# Redesigning a minibinder for MobC

The target was the mobilisation protein MobC from Lachnospiraceae.

Target sequence: MQNRTNRISVRLSDDELERMRAKMEEAGITNMSKYMRKMILDGYCVRVDTKDLREMVYLIRMCSNNLNQYAKKANGLGVICVPDIKDLQRRFEDIWKGMRAILKKFASIK

Starting binder: SSIEDEIKKILLYKRAQKRQIEALYIMDRLRDEAKGGSEESKKKLEKGNEIDDEIIELIDQINNSDSVEEKEETAEKLDEKIEELKKL

In silico complex, binder last:
Amino acid sequence: MQNRTNRISVRLSDDELERMRAKMEEAGITNMSKYMRKMILDGYCVRVDTKDLREMVYLIRMCSNNLNQYAKKANGLGVICVPDIKDLQRRFEDIWKGMRAILKKFASIK
Amino acid sequence: SSIEDEIKKILLYKRAQKRQIEALYIMDRLRDEAKGGSEESKKKLEKGNEIDDEIIELIDQINNSDSVEEKEETAEKLDEKIEELKKL
């Protein structure tokens, strides 16, 4: 039998503790140490590389700059091209879709 | 900057994109109405151009400012200018 001789501690706010207790009940686990070991050993952690996130921010900023430059041209020419505007909107949405999975995982871990 | 700050920047750029597209369509309508030649429609277009120039400058400030707080303050001004433009 392996003895458990190592101890760690973590502080939780009242809200965090209540949320953890609700998750334990949902899982049918009443032993807090058992639940914590299961999550530590069998759970997974989402790693968000801050470099990748900054790159996505840069791309979105460039899209915003391009749309603003388009608006400047539209004022000078007195005309817009709706297909071009929709293409830019689609590019923004594609970036957002790629980001959404990361943001959802990050929010669940925070 | 923190991960939360980067997420806030993404949301601010999306907010600015939405507002700029609204302005593009409103200005297109004002230009089309001014082709009818009425003095009222020409005055609306002139006022719209003034507001739209401010909108373009506010979005430039959002895109190039260094802090999330500055971007947020500028985005509030942008929202106000869009509402002014919508009233024309």

The structures and binding effects described here, however plausible, were computed rather than measured.

## 1. Positions 10 and 63

Methionine in place of Ile10 and phenylalanine in place of Asn63 were predicted to destabilize the complex greatly. On the binder's first helix, Met10 reached the target's Leu53 but left Ile60 and Trp96. On its second, Phe63 bonded to the target's Arg61 through the backbone but lost asparagine's hydrogen bonds to Ser64 and Asn65. Either loss could have mattered, and the starting design remained the incumbent.

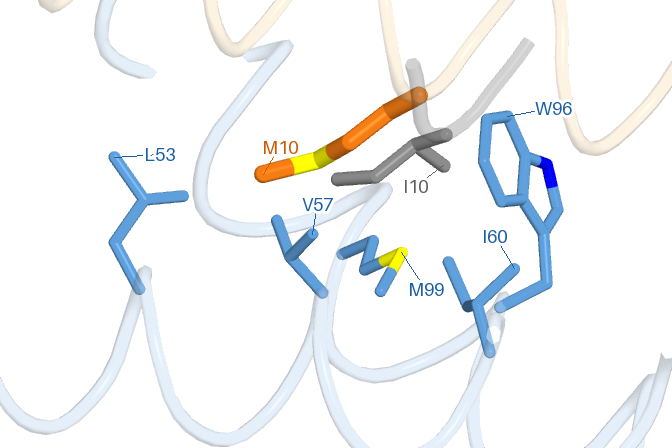
Methionine in place of Ile10 near the target's Val57, Ile60 and Trp96, with the old side chain gray, the new one orange and target residues blue. Throughout, dashed lines are the polar contacts of just the one model drawn; the discussion ignores those that don't recur across predictions.

## 2. Positions 6 and 56

With glutamine in place of Glu6 and threonine in place of Ile56, the predicted effect was neutral. Gln6 lost the target's Arg54, while the smaller Thr56 lost Ala71 but kept a backbone hydrogen bond to Asn68. The binder's Asp60 gained a salt bridge to the target's Lys72, possibly compensating. Neither mutation was kept.

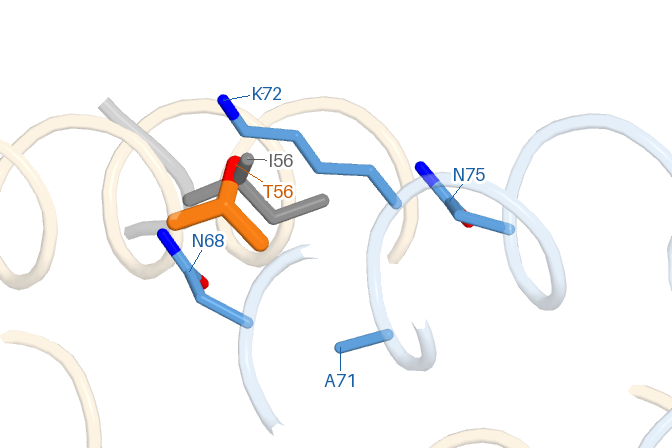
Threonine in place of Ile56, beside the target's Asn68, Ala71 and Lys72.

## 3. Position 20

Asparagine in place of Gln20 left predicted stability about the same. The shorter amide no longer reached the target's Ala71, but still touched Leu67 and formed a hydrogen bond to Asn68, apparently an even trade. Gln20 stayed.

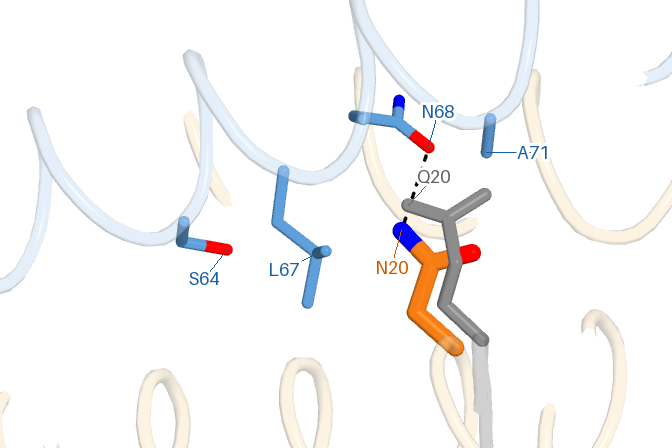
Asparagine in place of Gln20, beside the target's Leu67, Asn68 and Ala71.

## 4. Positions 17, 21 and 56

Glutamate in place of Gln17, glutamine in place of Ile21 and serine in place of Ile56 had a strongly negative predicted effect. No reliable binding arrangement emerged. The binder's Gln17 and Ile21 had faced the target's Leu67, Ile85 and Phe92, greasy residues that would probably resist added charge and polarity. All three mutations were dropped.

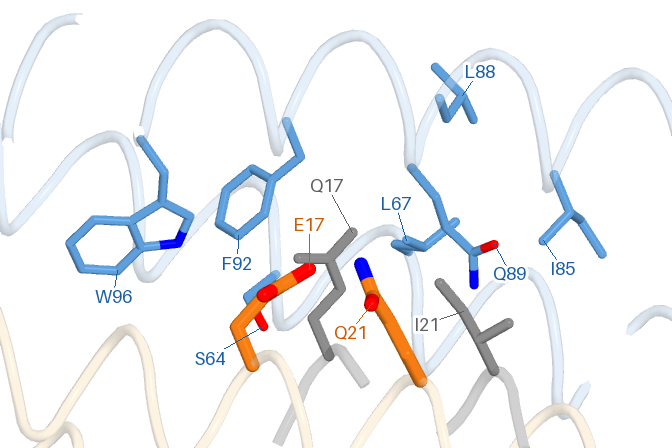
Glutamate in place of Gln17 and glutamine in place of Ile21, with the target's Leu67, Ile85 and Phe92.

## 5. Position 60

Glycine in place of Asp60 made no appreciable difference to predicted stability. Both residues only grazed the target's Asn68, so there seemed little to lose by removing the side chain. The incumbent stood.

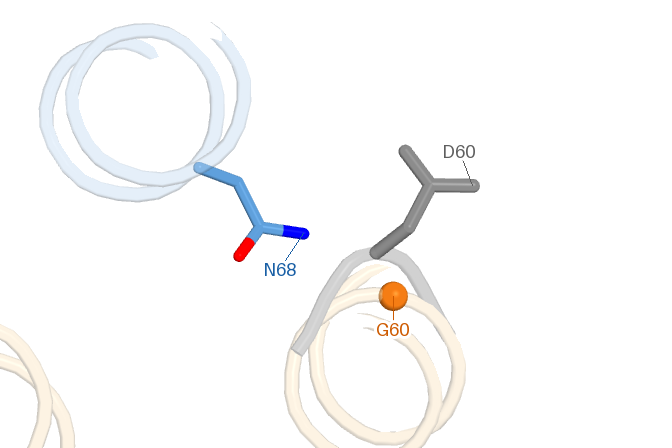
Glycine in place of Asp60, near the target's Asn68.

## 6. Positions 9, 59 and 60

The predicted effect was negative for glutamine in place of Lys9, arginine in place of Ile59 and proline in place of Asp60. Gln9 let go of the target's Val57, while Arg59 kept Asn68 and added a hydrogen bond to Ser64. The binder's Arg31 and Asp52 lost their bonds to the target's Asn75, although Asp53 gained one. Proline may also have strained the second helix. None was adopted.

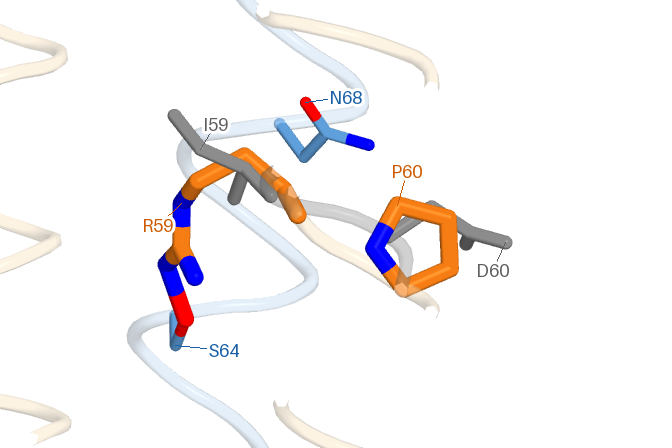
Arginine in place of Ile59 and proline in place of Asp60, near the target's Ser64 and Asn68.

## 7. Positions 6 and 63

Isoleucine in place of Glu6, paired with lysine in place of Asn63, had an essentially neutral predicted effect. Ile6 kept the target's Leu53 and Val57 but lost Arg54. Lys63 shifted from the target's Ser64 toward Arg61 while still hydrogen-bonding to Asn65, perhaps preserving enough of asparagine's polar role. The incumbent was unchanged.

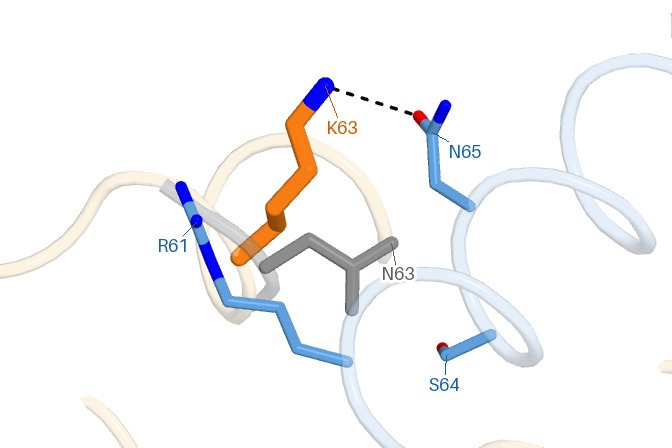
Lysine in place of Asn63, beside the target's Arg61, Ser64 and Asn65.

## 8. Positions 20, 25 and 56

Glutamate in place of Gln20, phenylalanine in place of Tyr25 and glutamine in place of Ile56 were predicted to destabilize the complex severely. The binder could not be placed with confidence, leaving the cause uncertain. Gln20 and Ile56 had both rested on the target's Ala71, where extra charge or polarity may have been costly, and Tyr25 had touched Ile80. The set was discarded.

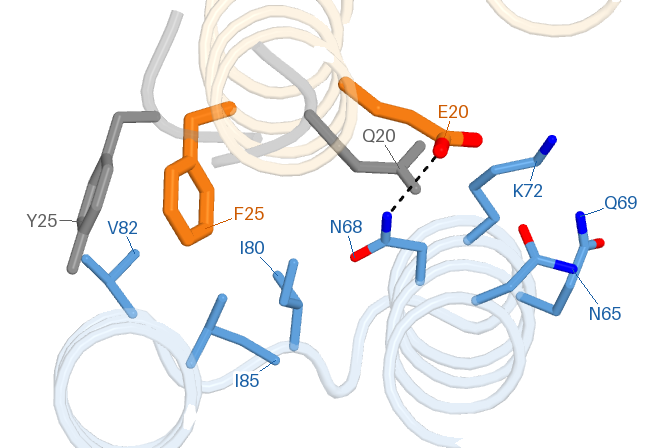
Glutamate in place of Gln20 and phenylalanine in place of Tyr25, with the target's Asn68, Ile80 and Ile85.

## 9. Position 56

Leucine in place of Ile56 was predicted to stabilize the complex, and this design became the incumbent. Leu56 kept the backbone hydrogen bond to the target's Asn68 and the packing against Lys72, but lost Ala71. These contacts did not explain the gain, though leucine generally suits a helix better than isoleucine, which branches close to the backbone.

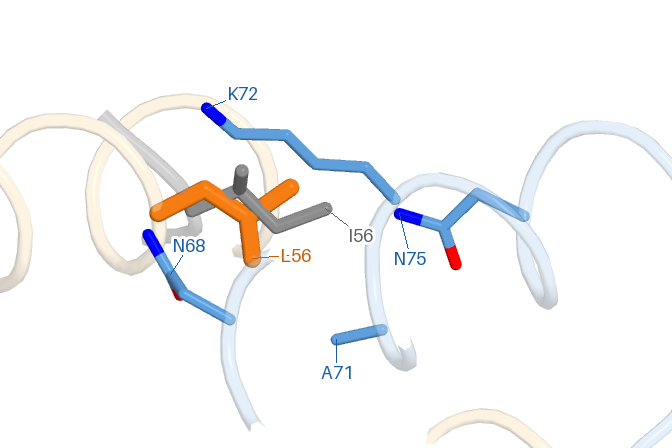
Leucine in place of Ile56, beside the target's Asn68, Ala71 and Lys72.

## 10. Position 6

For proline in place of Glu6, the predicted effect was negative. Pro6 held the target's Leu53 but lost Arg54, and the binder's nearby Ile3 left the target's Thr50. Since glutamine and isoleucine had also lost Arg54 in neutral trials, proline's disruption of helical hydrogen bonding seemed the likelier cause. Glu6 was retained.

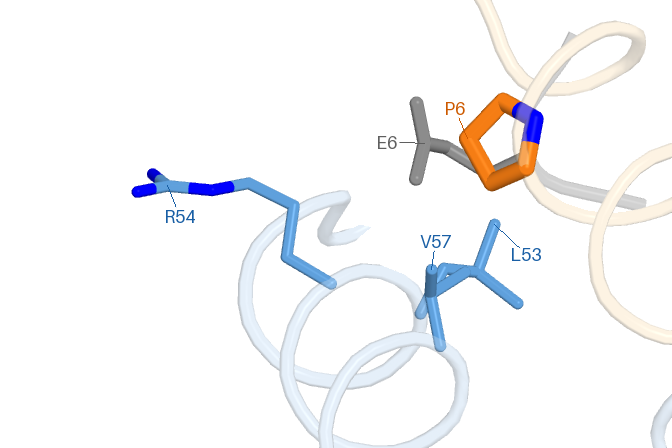
Proline in place of Glu6, near the target's Leu53, Arg54 and Val57.

## 11. Position 59

Arginine in place of Ile59, this time alone, was predicted to destabilize the complex sharply. It exchanged packing on the target's Asn68 for hydrogen bonds to Ser64, while the binder's Gln20 lost its bond to that serine's backbone. The new bonds may not have repaid the cost of confining a long, charged side chain. Ile59 stayed.

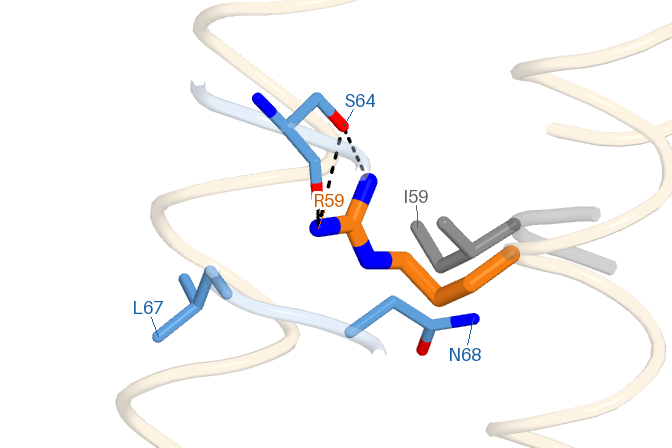
Arginine in place of Ile59, beside the target's Ser64, Leu67 and Asn68.

## 12. Positions 11 and 21

Tyrosine in place of Leu11 and phenylalanine in place of Ile21 had a positive predicted effect. Tyr11 settled against the target's Leu103, which leucine had only brushed. Phe21 kept the target's Gln89 and Phe92 and extended to Leu67, Ile85 and Leu88. Both rings plausibly covered more hydrophobic surface, though their shares could not be separated. Both joined Leu56 in the incumbent.

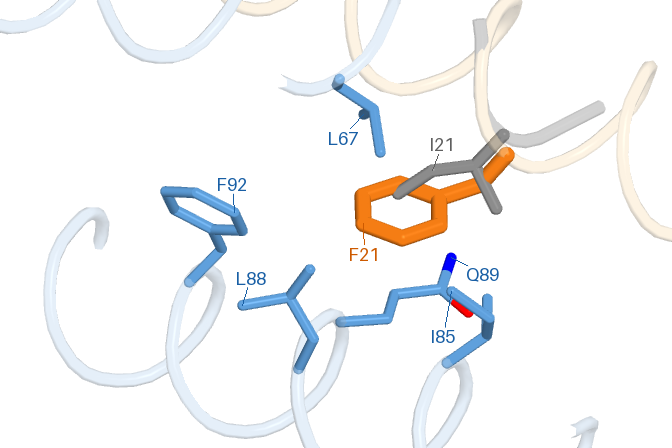
Phenylalanine in place of Ile21, among the target's Leu67, Ile85, Leu88, Gln89 and Phe92.

## 13. Positions 6, 28 and 56

Together, histidine in place of Glu6, glycine in place of Asp28 and proline in place of Leu56 were predicted to destabilize the complex. His6 and Pro56 kept their predecessors' contacts, while Gly28 all but lost the target's Ile80. Glycine and proline both tend to weaken helices, a cost that contacts alone would not reveal. The incumbent held.

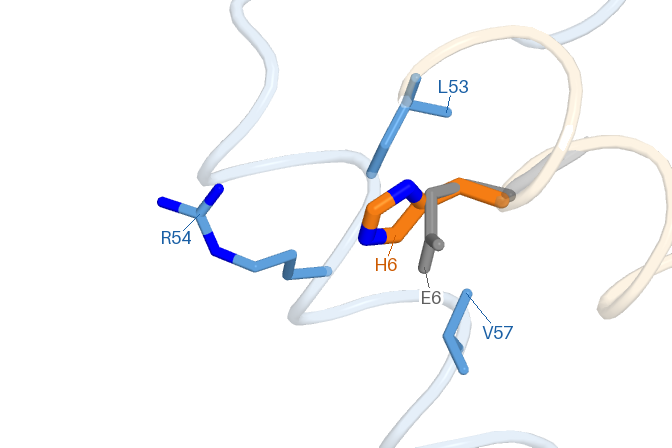
Histidine in place of Glu6, beside the target's Leu53, Arg54 and Val57.

## 14. Positions 17, 31 and 52

With methionine in place of Gln17, tryptophan in place of Arg31 and asparagine in place of Asp52, the predicted effect was positive. Met17 gave up a hydrogen bond to the target's Trp96 but added Cys63, Ser64 and Leu67 to its packing on Phe92. Trp31 traded a hydrogen bond to the target's Asn75 for broad contact with Ala74, Asn75 and the Gly78–Ile80 loop. Asn52 preserved its position's bond to Asn75. Wider nonpolar packing probably helped, and all three were carried forward.

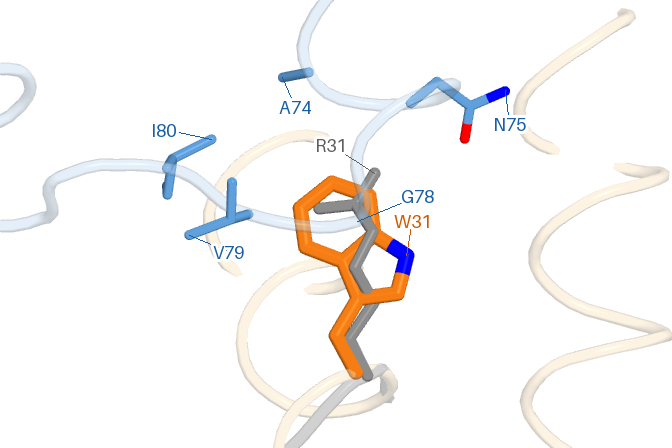
Tryptophan in place of Arg31, against the target's Ala74, Asn75, Gly78, Val79 and Ile80.

## 15. Positions 14, 21 and 24

A large negative effect was predicted for leucine in place of Lys14, valine in place of Phe21 and valine in place of Leu24. No dependable model of the complex resulted. Leucine could not reproduce Lys14's salt bridge to the target's Glu93, and the small valines probably underfilled the surface around its Leu67, Tyr70 and Ile85. None was kept.

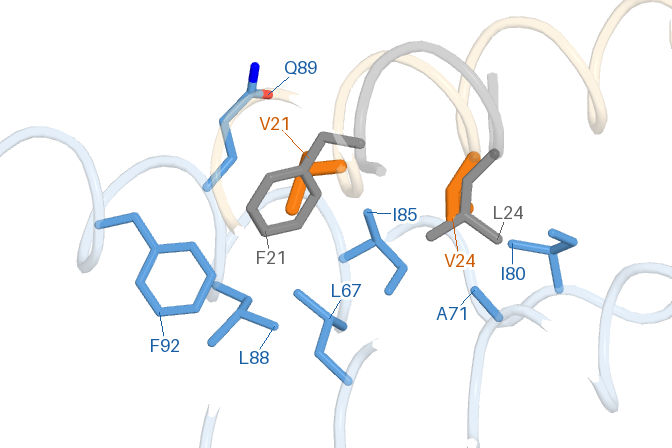
Valine in place of both Phe21 and Leu24, with the target's Leu67, Ala71, Ile80 and Ile85.

## 16. Position 10

Tyrosine in place of Ile10 was predicted neither to stabilize nor to destabilize the complex noticeably. The ring lost the target's Met56 and Val57, gained Met99, and kept Ile60, Trp96 and Leu103. One hydrophobic fit apparently replaced another, and Ile10 remained.

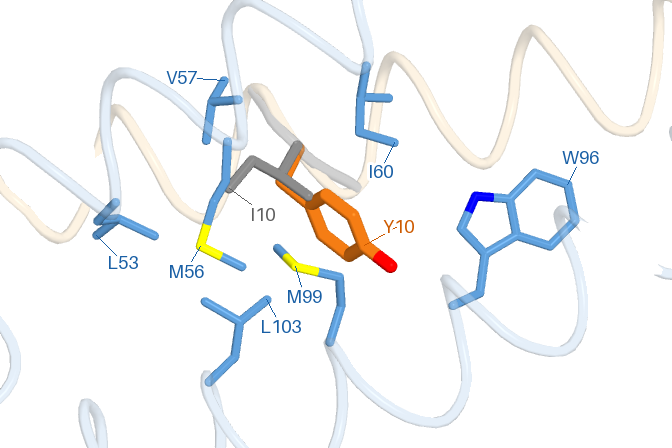
Tyrosine in place of Ile10, among the target's Val57, Ile60, Trp96, Met99 and Leu103.

## What MobC wants from a binder

The best design carried Tyr11, Met17, Phe21, Trp31, Asn52 and Leu56. It had a confidently modelled interface and was predicted to form a far more stable complex than the starting binder.

Final binder: SSIEDEIKKIYLYKRAMKRQFEALYIMDRLWDEAKGGSEESKKKLEKGNEINDEILELIDQINNSDSVEEKEETAEKLDEKIEELKKL

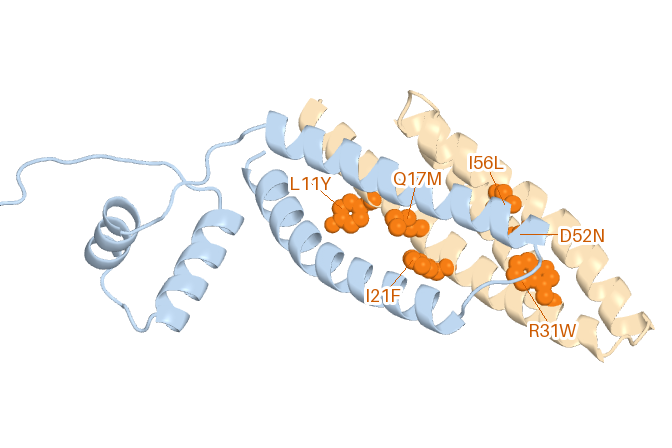
The final complex, with the target pale blue, the binder pale orange and side chains that differ from the start as orange spheres.

The predictions favored generous hydrophobic packing along the binder's first helix: Ile10 and Tyr11 by the target's Trp96 and Leu103, Met17 and Phe21 around Leu67, Leu24 on Tyr70, and Trp31 across the Gly78–Ile80 loop. The gains at positions 11, 17, 21 and 31 came in groups, so no single residue earned the credit. The binder's Lys14 supplied a salt bridge to the target's Glu93.

On the second helix, the predictions favored leucine at 56 and isoleucine over arginine at 59. The binder's polar Asn52, Asp53 and Asn63 hydrogen-bonded to the target's Asn75 or Ser64. Positions 6, 10, 20, 60 and 63 tolerated some substitutions without gain.

The predictions disfavored proline in either helix, along with combinations that put acidic residues at 17 or 20 or shrank the side chains at 21 and 24.